How does a binder grip a surface where a cluster of positive charges lies beside a patch of tyrosines and prolines? That is the problem posed by this site on branched-chain amino acid aminotransferase from Campylobacterota. Every structure and binding outcome here is computed rather than measured.

Target sequence: MHPASPLLLETIKIEEGEVFNLPYHQARLDHSRSTLFNAEDPLSLSKIIEAPQKGLYRCRILYDTQLHSIEYIPYVPKKITTLRIIPSNIEYAHKYADREAFDTLLRMNSNVDEIIIEKEGLLTDTTISNIAFYDGGKWVTPVKPLLQGTMRSKLIDEGFLATADITKEALHKYTHVALINAMIGFKILNHYDIRT

Starting nanobody (VHH): EVQLQASGGGFVQPGGSLRLSCAASGSKISFYSIGWFRQAPGKEREFVSAIRSSGGGKSYYADSVKGRFTISRDNSKNTVYLQMNSLRAEDTATYYCAPYAWDREEGGYPYWGQGTQVTVSS

Predicted complex (target, then binder):
């Protein structure tokens, strides 16, 4: 008996009718379906997305072996200033629709805007983004993120990001932090406070 | 950009009924999950009901209105409705509709248009 398959998400930026970075989203969807479900039949994102022509939206696609839903959500950016580094063993190698583990950690840390997950002494992701730090010459992202983000993948492919192991003890060596996801792209935080 | 207009408010006696409308222009309402919210003078705006754009149009209700209010969607009229039955004085508020997001990945409430006043009084 095969247990019920987990549900997965793609979160795709739509702005003024343009669908952003679709090949990266297609590649992640294909990888997850093959790896988790052994599903090789095509599920083409370009054929299922009917973009609203005006405004900025988060296109939320819920799937497993099949498409379950597509929703268009007007996007309002979360303001993030305070972050706390939290040790955790969360696994999020695929973009699961079930986010209860992240939600629990945020509830336990309601005095900050976001958390940075630390696994085995290494910084990884926030609950909604990959991260990068500026060392004075280049932007460096954790080599082992929780999730292989589509924007992270694009920025690595373009040569914009280098990869390295990053510890909380080494943070003093960096001058800037950026958050990275499909909706915000690459966003440098102008004012931030990272707590341990 | 989608514009949502709430209407259908008015004066009603306790126990009465009203139907509110949330009409979309500039976009198809079928793209969006829609939420109803209300705000009484001196109180915080609170969630009333919502309907998904997908998943068969699943509906959600605040505990205070369950069994009395029904949300529905008519995509052919580009409108979401809130049928309010068995109205009570505590339901007196300005009612607003807005596109709504359930998940916590990012965001908040997108924007608030003009509301429609509902007054329940004998």
């Amino acid at each position: 008996m095969h247990p019920a398959s987990p549900l997965l998400l793609e979160t795709i930026k739509i702005e003024e009718g343009e669908v952003f970075n679709l090949p990266y989203h297609q590649a992640r969807l294909d990888h997850s379906r093959s790896t988790l479900f052994n599903a090789e039949d095509p599920l083409s994102l370009s054929k299922i997305i009917e973009a609203p022509q005006k405004g900025l939206y988060r296109c939320r696609i819920l799937y497993d072996t099949q498409l379950h839903s597509i929703e268009y959500i007007p996007y309002v950016p979360k303001k993030i200033t305070t972050l706390r580094i939290i040790p955790s063993n969360i696994e999020y190698a695929h973009k699961y629709a079930d986010r209860e583990a992240f939600d629990t950690l945020l509830r336990m840390n309601s005095n900050v805007d976001e958390i940075i997950i630390e696994k085995e002494g290494l910084l990884t992701d926030t609950t909604i983004s990959n991260i990068a730090f500026y060392d004075g010459g280049k932007w460096v992202t954790p080599v082992k993120p929780l999730l292989q983000g589509t924007m992270r993948s694009k920025l690595i492919d373009e040569g914009f990001l280098a990869t390295a192991d990053i510890t909380k003890e080494a943070l003093h060596k960096y001058t800037h932090v950026a958050l990275i996801n499909a909706m915000i792209g690459f966003k440098i935080l102008n004012h931030y406070d990272i707590r341990t | 950009e989608v514009q949502l207009q709430a209407s259908g408010g008015g004066f009603v006696q306790p126990g009465g009924s009203l139907r509110l409308s949330c009409a979309a222009s500039g976009s198809k309402i079928s793209f969006y999950s829609i939420g109803w919210f209300r705000q009484a003078p001196g109180k915080e705006r609170e969630f009333v009901s919502a309907i998904r754009s997908s998943g068969g149009g699943k509906s959600y209700y605040a505990d205070s209105v369950k069994g009395r209010f029904t949300i529905s969607r008519d995509n052919s009229k580009n409108t979401v409705y809130l049928q309010m039955n068995s109205l009570r004085a505590e339901d007196t508020a300005t009612y607003y509709c807005a596109p709504y997001a359930w998940d916590r990945e990012e965001g908040g409430y997108p924007y608030w248009g003009q509301g429609t006043q509902v007054t329940v009084s004998s």

Numbering is sequential along each chain, with no antibody scheme. The binder's CDR1 loop starts against target P52, Y57, Y72 and P74, its CDR2 near target E71, and its CDR3 against target R58, R60 and K95. Each design makes substitutions in the current lead, the best binder so far, and is compared with it.

What does F31S+Y32M+S54A do to the starting design? Predicted binding is far weaker, so the start remains the current lead. In CDR1, F31 rests against target E50, P52 and Y72, and Y32 against target Y57 and P74, while S54 in CDR2 only grazes the surface. The new design cannot be placed reliably. Losing both rings is a plausible cause, though no substitution is isolated.

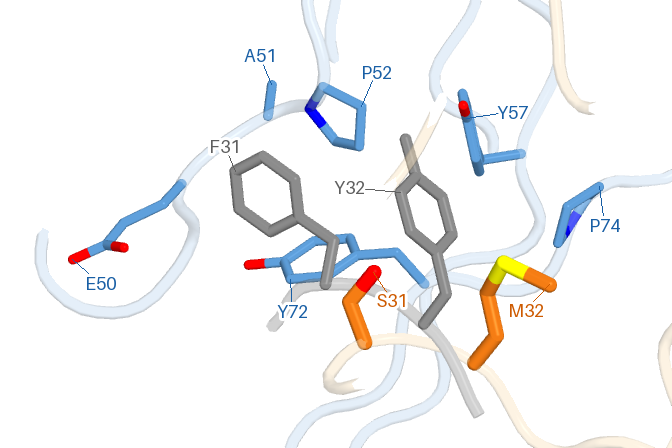
F31S and Y32M near target P52, Y57, Y72 and P74, with old side chains gray, new ones orange and target residues blue. Here and below, any dashes link polar atoms that lie close in one sampled model; a bond that most other predictions lack is treated as absent in the text.

How does S27T+F31Y+Y32F compare? Predicted binding is far stronger, and all three are carried forward. T27 hydrogen-bonds to target Y57, where serine had no steady partner. Y31 keeps the backbone hydrogen bond to target Y72 and trades target E50 for Y57, while F32 leaves Y57 and lies against target I73 and P74. The binder shifts, giving up salt bridges to target E50 and E71. A better overall CDR1 fit may outweigh those losses.

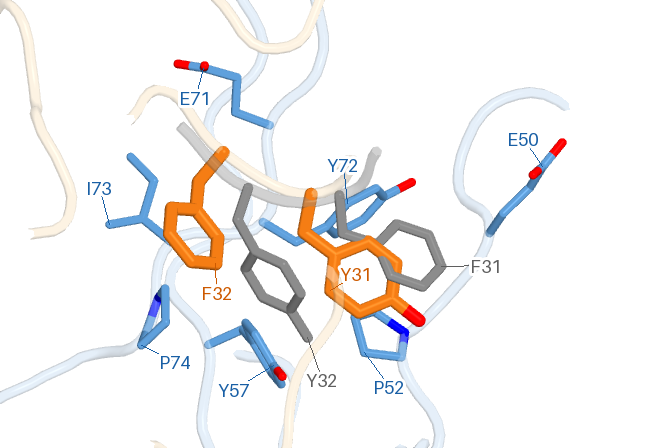
F31Y and Y32F beside target P52, Y57, Y72, I73 and P74.

What comes of shortening a CDR3 acid with E105D? This design is predicted to bind more strongly and becomes the current lead. Both acids hydrogen-bond to target T11, but glutamate forms salt bridges with target R58 and K95, and aspartate with K95 and R99. Nearby, binder W102 gains contact with target R60. A side chain shorter by one carbon seems to seat the loop better among the positive charges.

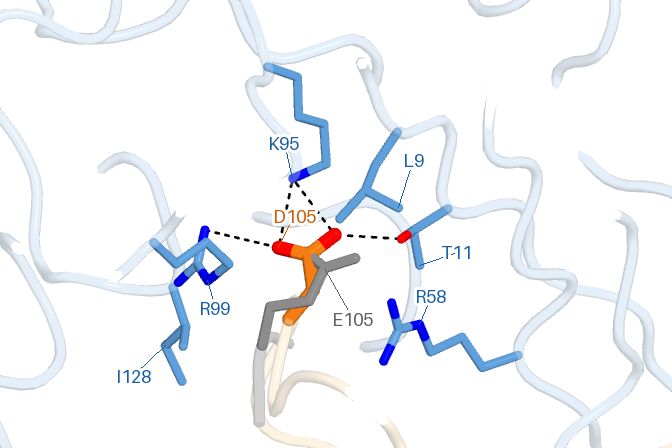
E105D among target T11, R58, K95 and R99.

What happens when F32W enlarges a CDR1 ring? Predicted binding becomes far weaker, and F32 stays. Phenylalanine nestles against target Y72, I73 and P74, whereas the tryptophan design finds no dependable placement. The double ring is probably too bulky for this spot.

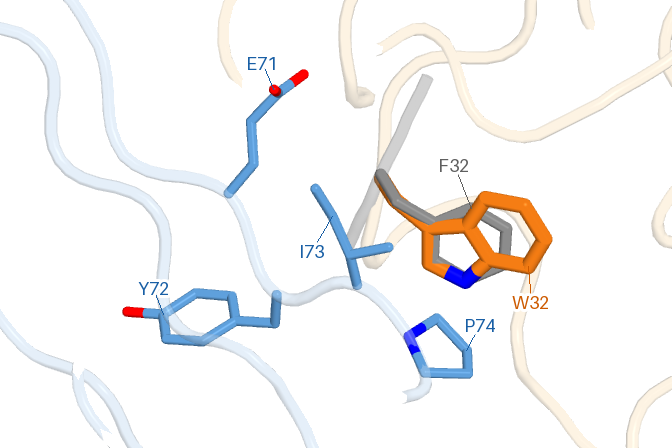
F32W next to target Y72, I73 and P74.

How does the CDR3 pair D103Q+G108W fare? It gives far weaker predicted binding and is dropped. D103 forms salt bridges with target R58 and R60; neutral Q103 hydrogen-bonds to R60 but cannot pair charges. W108 leans on target R58, where glycine only brushed target Y75 and V76. Binder D105 also loses its bridges to target K95 and R99. Lost charge pairing is a likely cause, but either substitution could contribute.

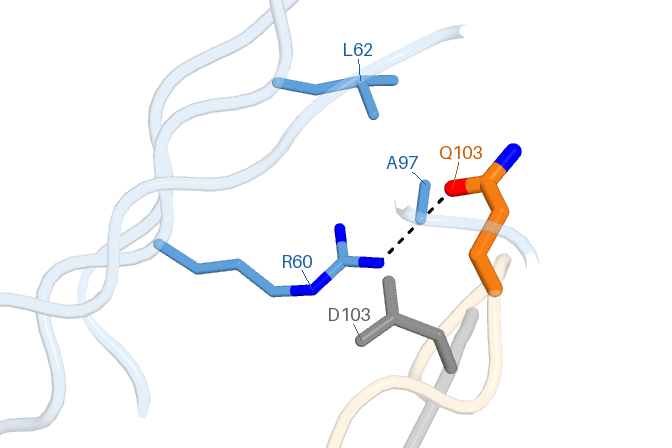
D103Q near target R60, L62 and A97, with the old binder laid onto the new pose.

What about Y31K+E106D? Predicted binding is far weaker, and neither is kept. Y31 covers target P52, Y57 and Y72. E106, in CDR3, pairs with target K95 and hydrogen-bonds to the backbone of target A182 and M183. The new design has no trustworthy pose, so one can only suspect that lysine is a poor substitute for the ring, or that aspartate falls short of those backbone groups.

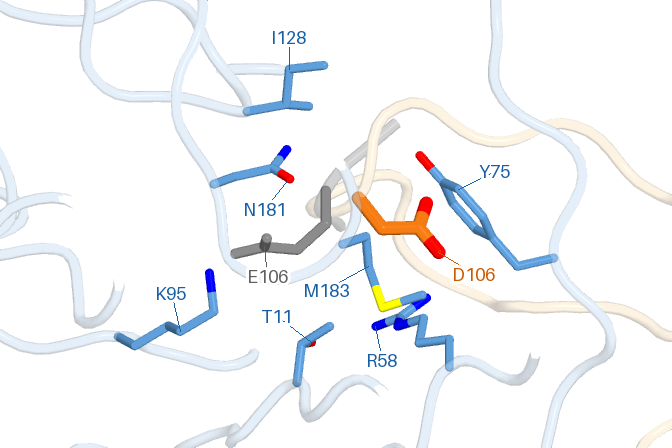
E106D with target T11, K95, N181 and M183.

Where does F32Y+E106L leave the design? Its predicted binding is far weaker, so the current lead stands. With a hydroxyl added, residue 32 goes from lying against target Y72, I73 and P74 to merely skimming the patch. L106 still touches target T11, N181 and M183, but has no carboxylate for target K95 or the backbone of A182 and M183. Either loss could matter.

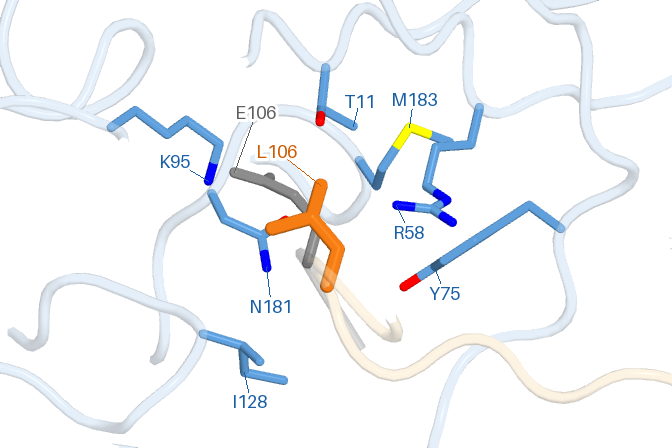
E106L amid target T11, K95, N181 and M183.

What follows from Y31R+F32Q+E106R? Far weaker binding is predicted, and all three are discarded. No reliable arrangement of the complex emerges. The design removes both rings from the target's tyrosine and proline patch and puts a positive charge where an acid paired with target K95, so lost packing and repulsion are both possible causes.

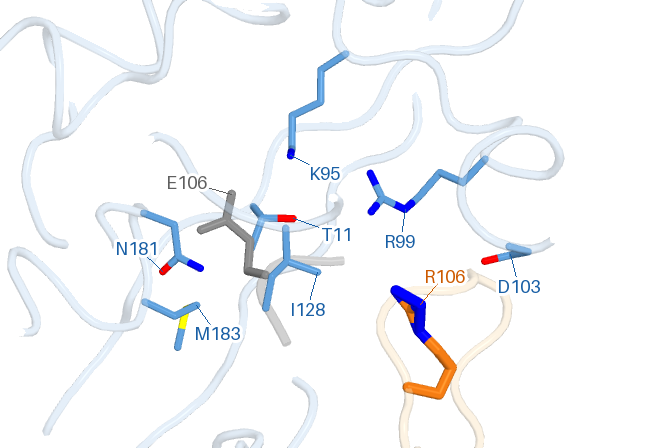
E106R laid onto the earlier design's pose, near target K95, R99, N181 and M183.

Does S33G in CDR1 make a difference? Predicted binding is essentially unchanged, and S33 stays. Serine holds target E71 through both a backbone and a side-chain hydrogen bond, and glycine keeps only the former. The hydroxyl therefore appears to add little.

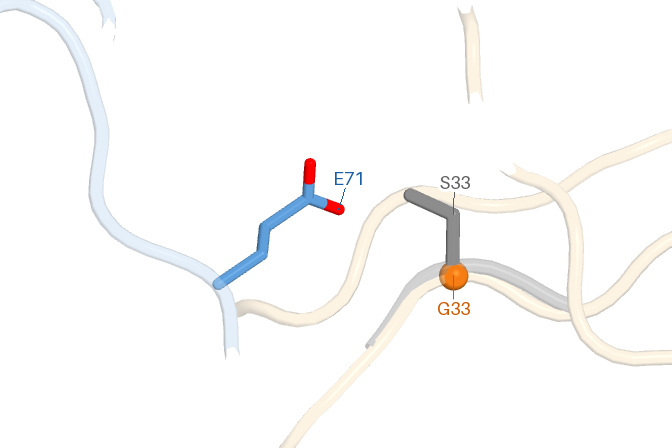
S33G beside target E71.

And S33R, at the same position? Predicted binding is far weaker, so serine again stays. Arginine keeps the backbone bond and forms a salt bridge with target E71, but also comes close to the positive target R60. Binder P99, W102 and E106 lose packing on target P74, R60 and A182, respectively. Repulsion and bulk seem to cost more than the bridge returns.

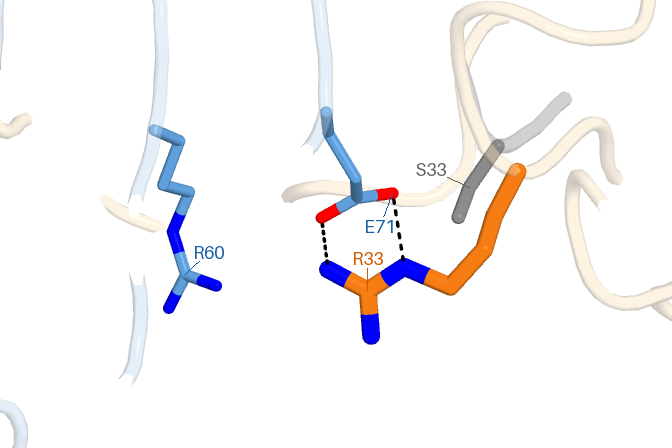
S33R with target R60 and E71.

What is the effect of Y31W+Y109R? Predicted binding is stronger, and this design becomes the current lead. W31 meets the same target residues as tyrosine, P52, Y57 and Y72, with a broader ring. In CDR3, R109 keeps the backbone bond to target V76 and the contact with target K78, and adds packing against V76. Either substitution may bury more surface, and their shares cannot be separated.

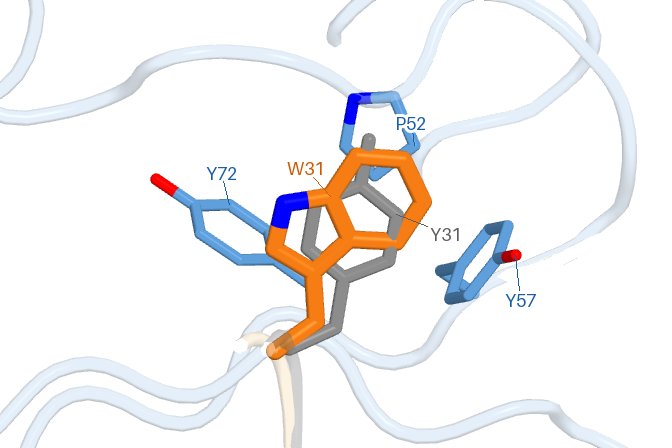
Y31W against target P52, Y57 and Y72.

How does the design respond to G26T in CDR1? It is predicted to bind far more weakly, and G26 is retained. Glycine only grazes target Y57, and threonine finds no steady partner. Yet the binder shifts: T27 and W31 lose target Y57, and F32 loses target I73. Glycine may permit a loop shape that branched threonine resists.

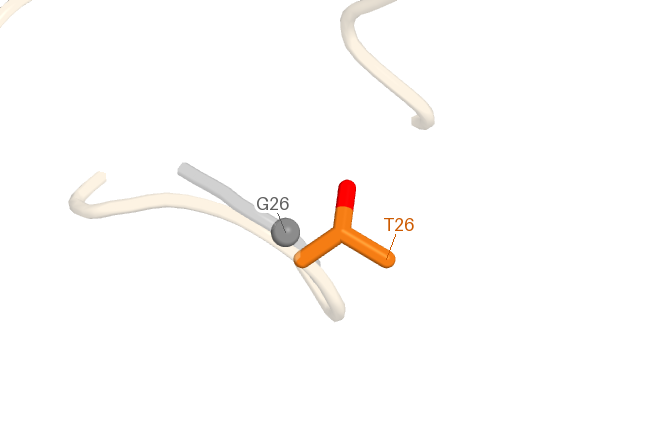
G26T, with the old binder laid onto the new pose and no target residue close enough to draw.

What if D105E restores the longer acid? Predicted binding is weaker, so D105 stays. In the current lead, aspartate pairs with target R58, K95 and R99; glutamate keeps only the first two, and binder W102 loses target R60. This agrees with the earlier comparison and suggests that length matters even when charge is the same.

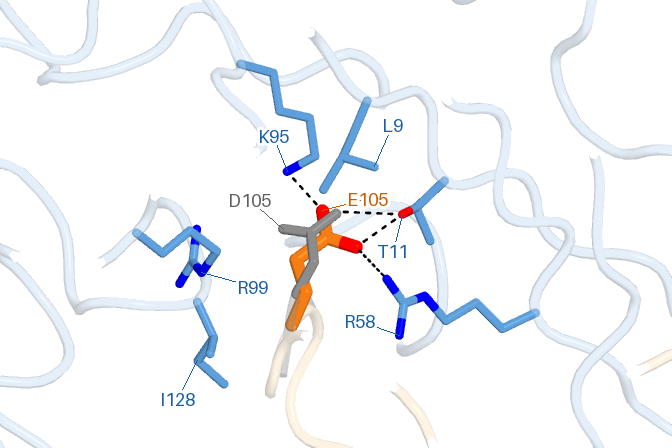
D105E among target T11, R58, K95 and R99.

What does S53A change in CDR2? Predicted binding stays about level, and the current lead keeps S53. A hydrogen bond to target E71 gives way to simple packing on the same residue. As at binder position 33, a hydroxyl directed at this glutamate seems dispensable.

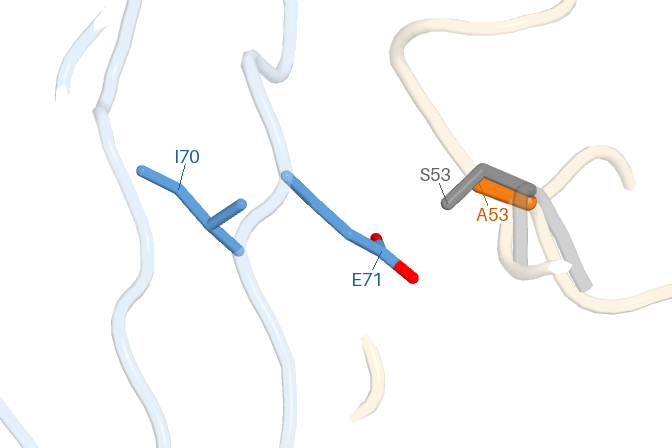
S53A beside target I70 and E71.

How does S33Y+D103E turn out? Predicted binding is far weaker, and both are set aside. Y33 presses on target E71 in place of serine's side-chain hydrogen bond, while E103 preserves the salt bridges to target R58 and R60. Binder S53 loses its bond to E71, and binder W102 its contact with R60. Either larger side chain may be crowding its neighbours.

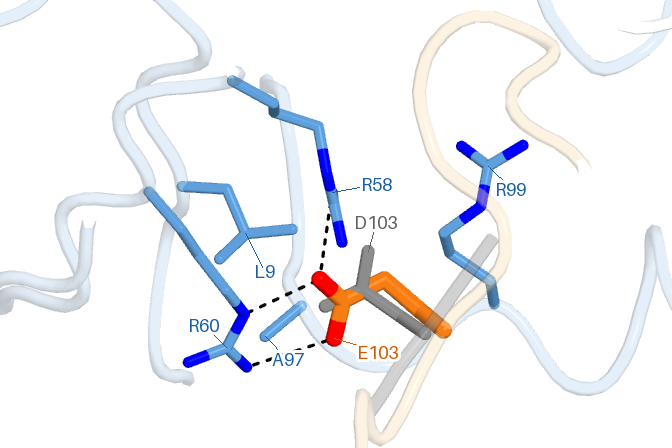
D103E near target L9, R58, R60 and R99.

What results from R109F? Binding is predicted to be weaker, and R109 remains. Phenylalanine keeps the backbone bond to target V76 and the contact with target K78 but, like the earlier tyrosine, does not pack on V76. Arginine's flexible chain may lie across both more easily than a ring does.

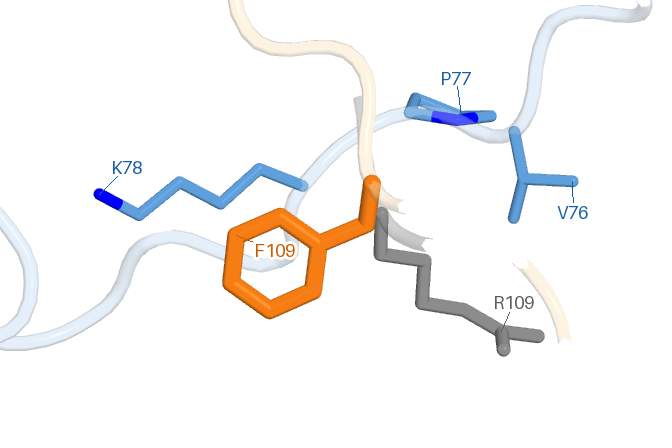
R109F alongside target V76, P77 and K78.

What happens when D103N exchanges an acid for its amide? Predicted binding is far weaker, so D103 stays. The salt bridges to target R58 and R60 give way to hydrogen bonds with target R60 and A97, and binder W102 and E106 lose contacts too. Because size hardly changes, this single substitution points to the negative charge as what matters.

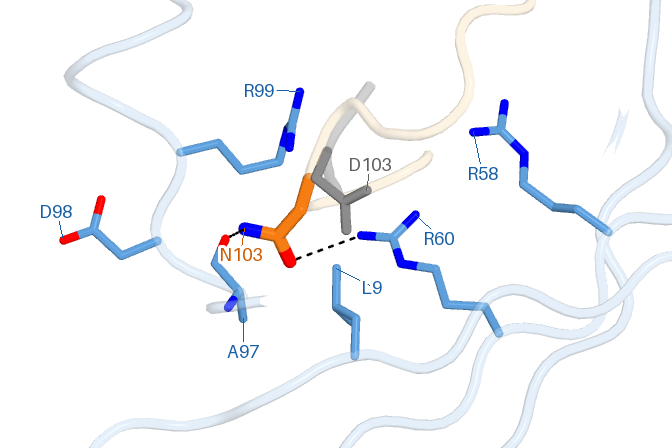
D103N near target R58, R60 and A97.

How does T27S+W31F perform? It shows weaker predicted binding and is not adopted. S27 lacks threonine's hydrogen bond to target Y57. F31 also leaves Y57, touches target E50 and A51 instead, and loses the backbone bond to target Y72. Letting go of Y57 may explain the result, though neither substitution is tested alone.

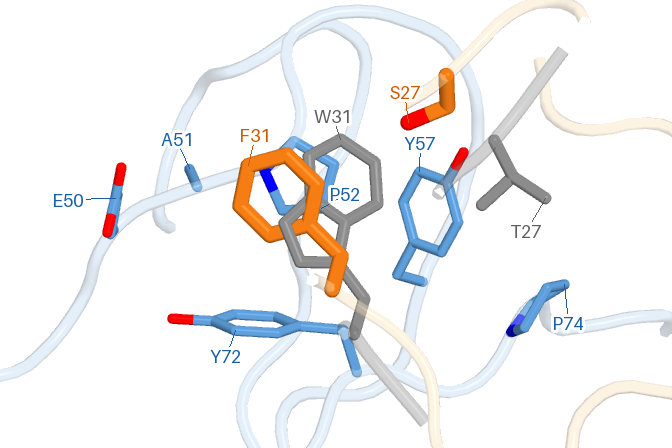
W31F and T27S with target E50, P52, Y57 and Y72.

The best design overall carries S27T+F31W+Y32F+E105D+Y109R. Its predicted binding is far stronger than that of the start, and its interface is modelled with confidence.

Final sequence: EVQLQASGGGFVQPGGSLRLSCAASGTKISWFSIGWFRQAPGKEREFVSAIRSSGGGKSYYADSVKGRFTISRDNSKNTVYLQMNSLRAEDTATYYCAPYAWDRDEGGRPYWGQGTQVTVSS

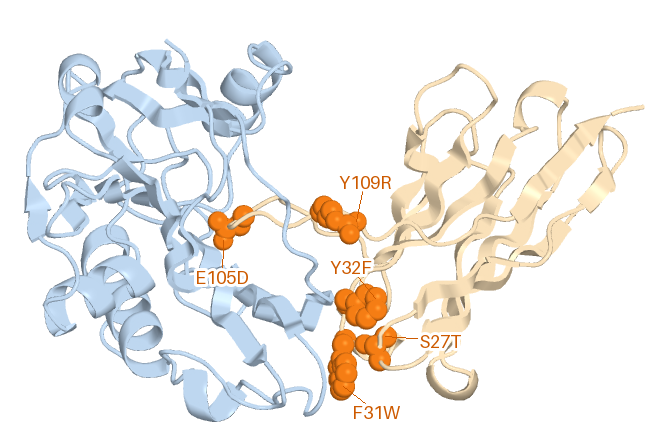
The whole final complex, with the target pale blue, the binder pale orange and side chains that differ from the start as orange spheres.

For this target, the predictions favor aromatic packing from CDR1 and precisely placed acids from CDR3. Against target P52, Y57 and Y72 to P74, the preferred binder combination is threonine at 27, a broad ring at 31 and phenylalanine at 32, with glycine at 26 apparently shaping the loop. Against target R58, R60, K95 and R99, they favor aspartates at binder positions 103 and 105. Glutamate at 106 looks worth keeping, though it is only ever replaced alongside other residues, and arginine at 109 suits target V76 and K78. Binder positions 33 and 53 tolerate small residues without a hydroxyl.

The predictions disfavor stripping the CDR1 rings, threonine at 26, tryptophan at 32, bulk at 33, a neutral residue at 103 and a longer acid at 105. An added salt bridge or a larger side chain appears to be a poor trade when it displaces the contacts around it.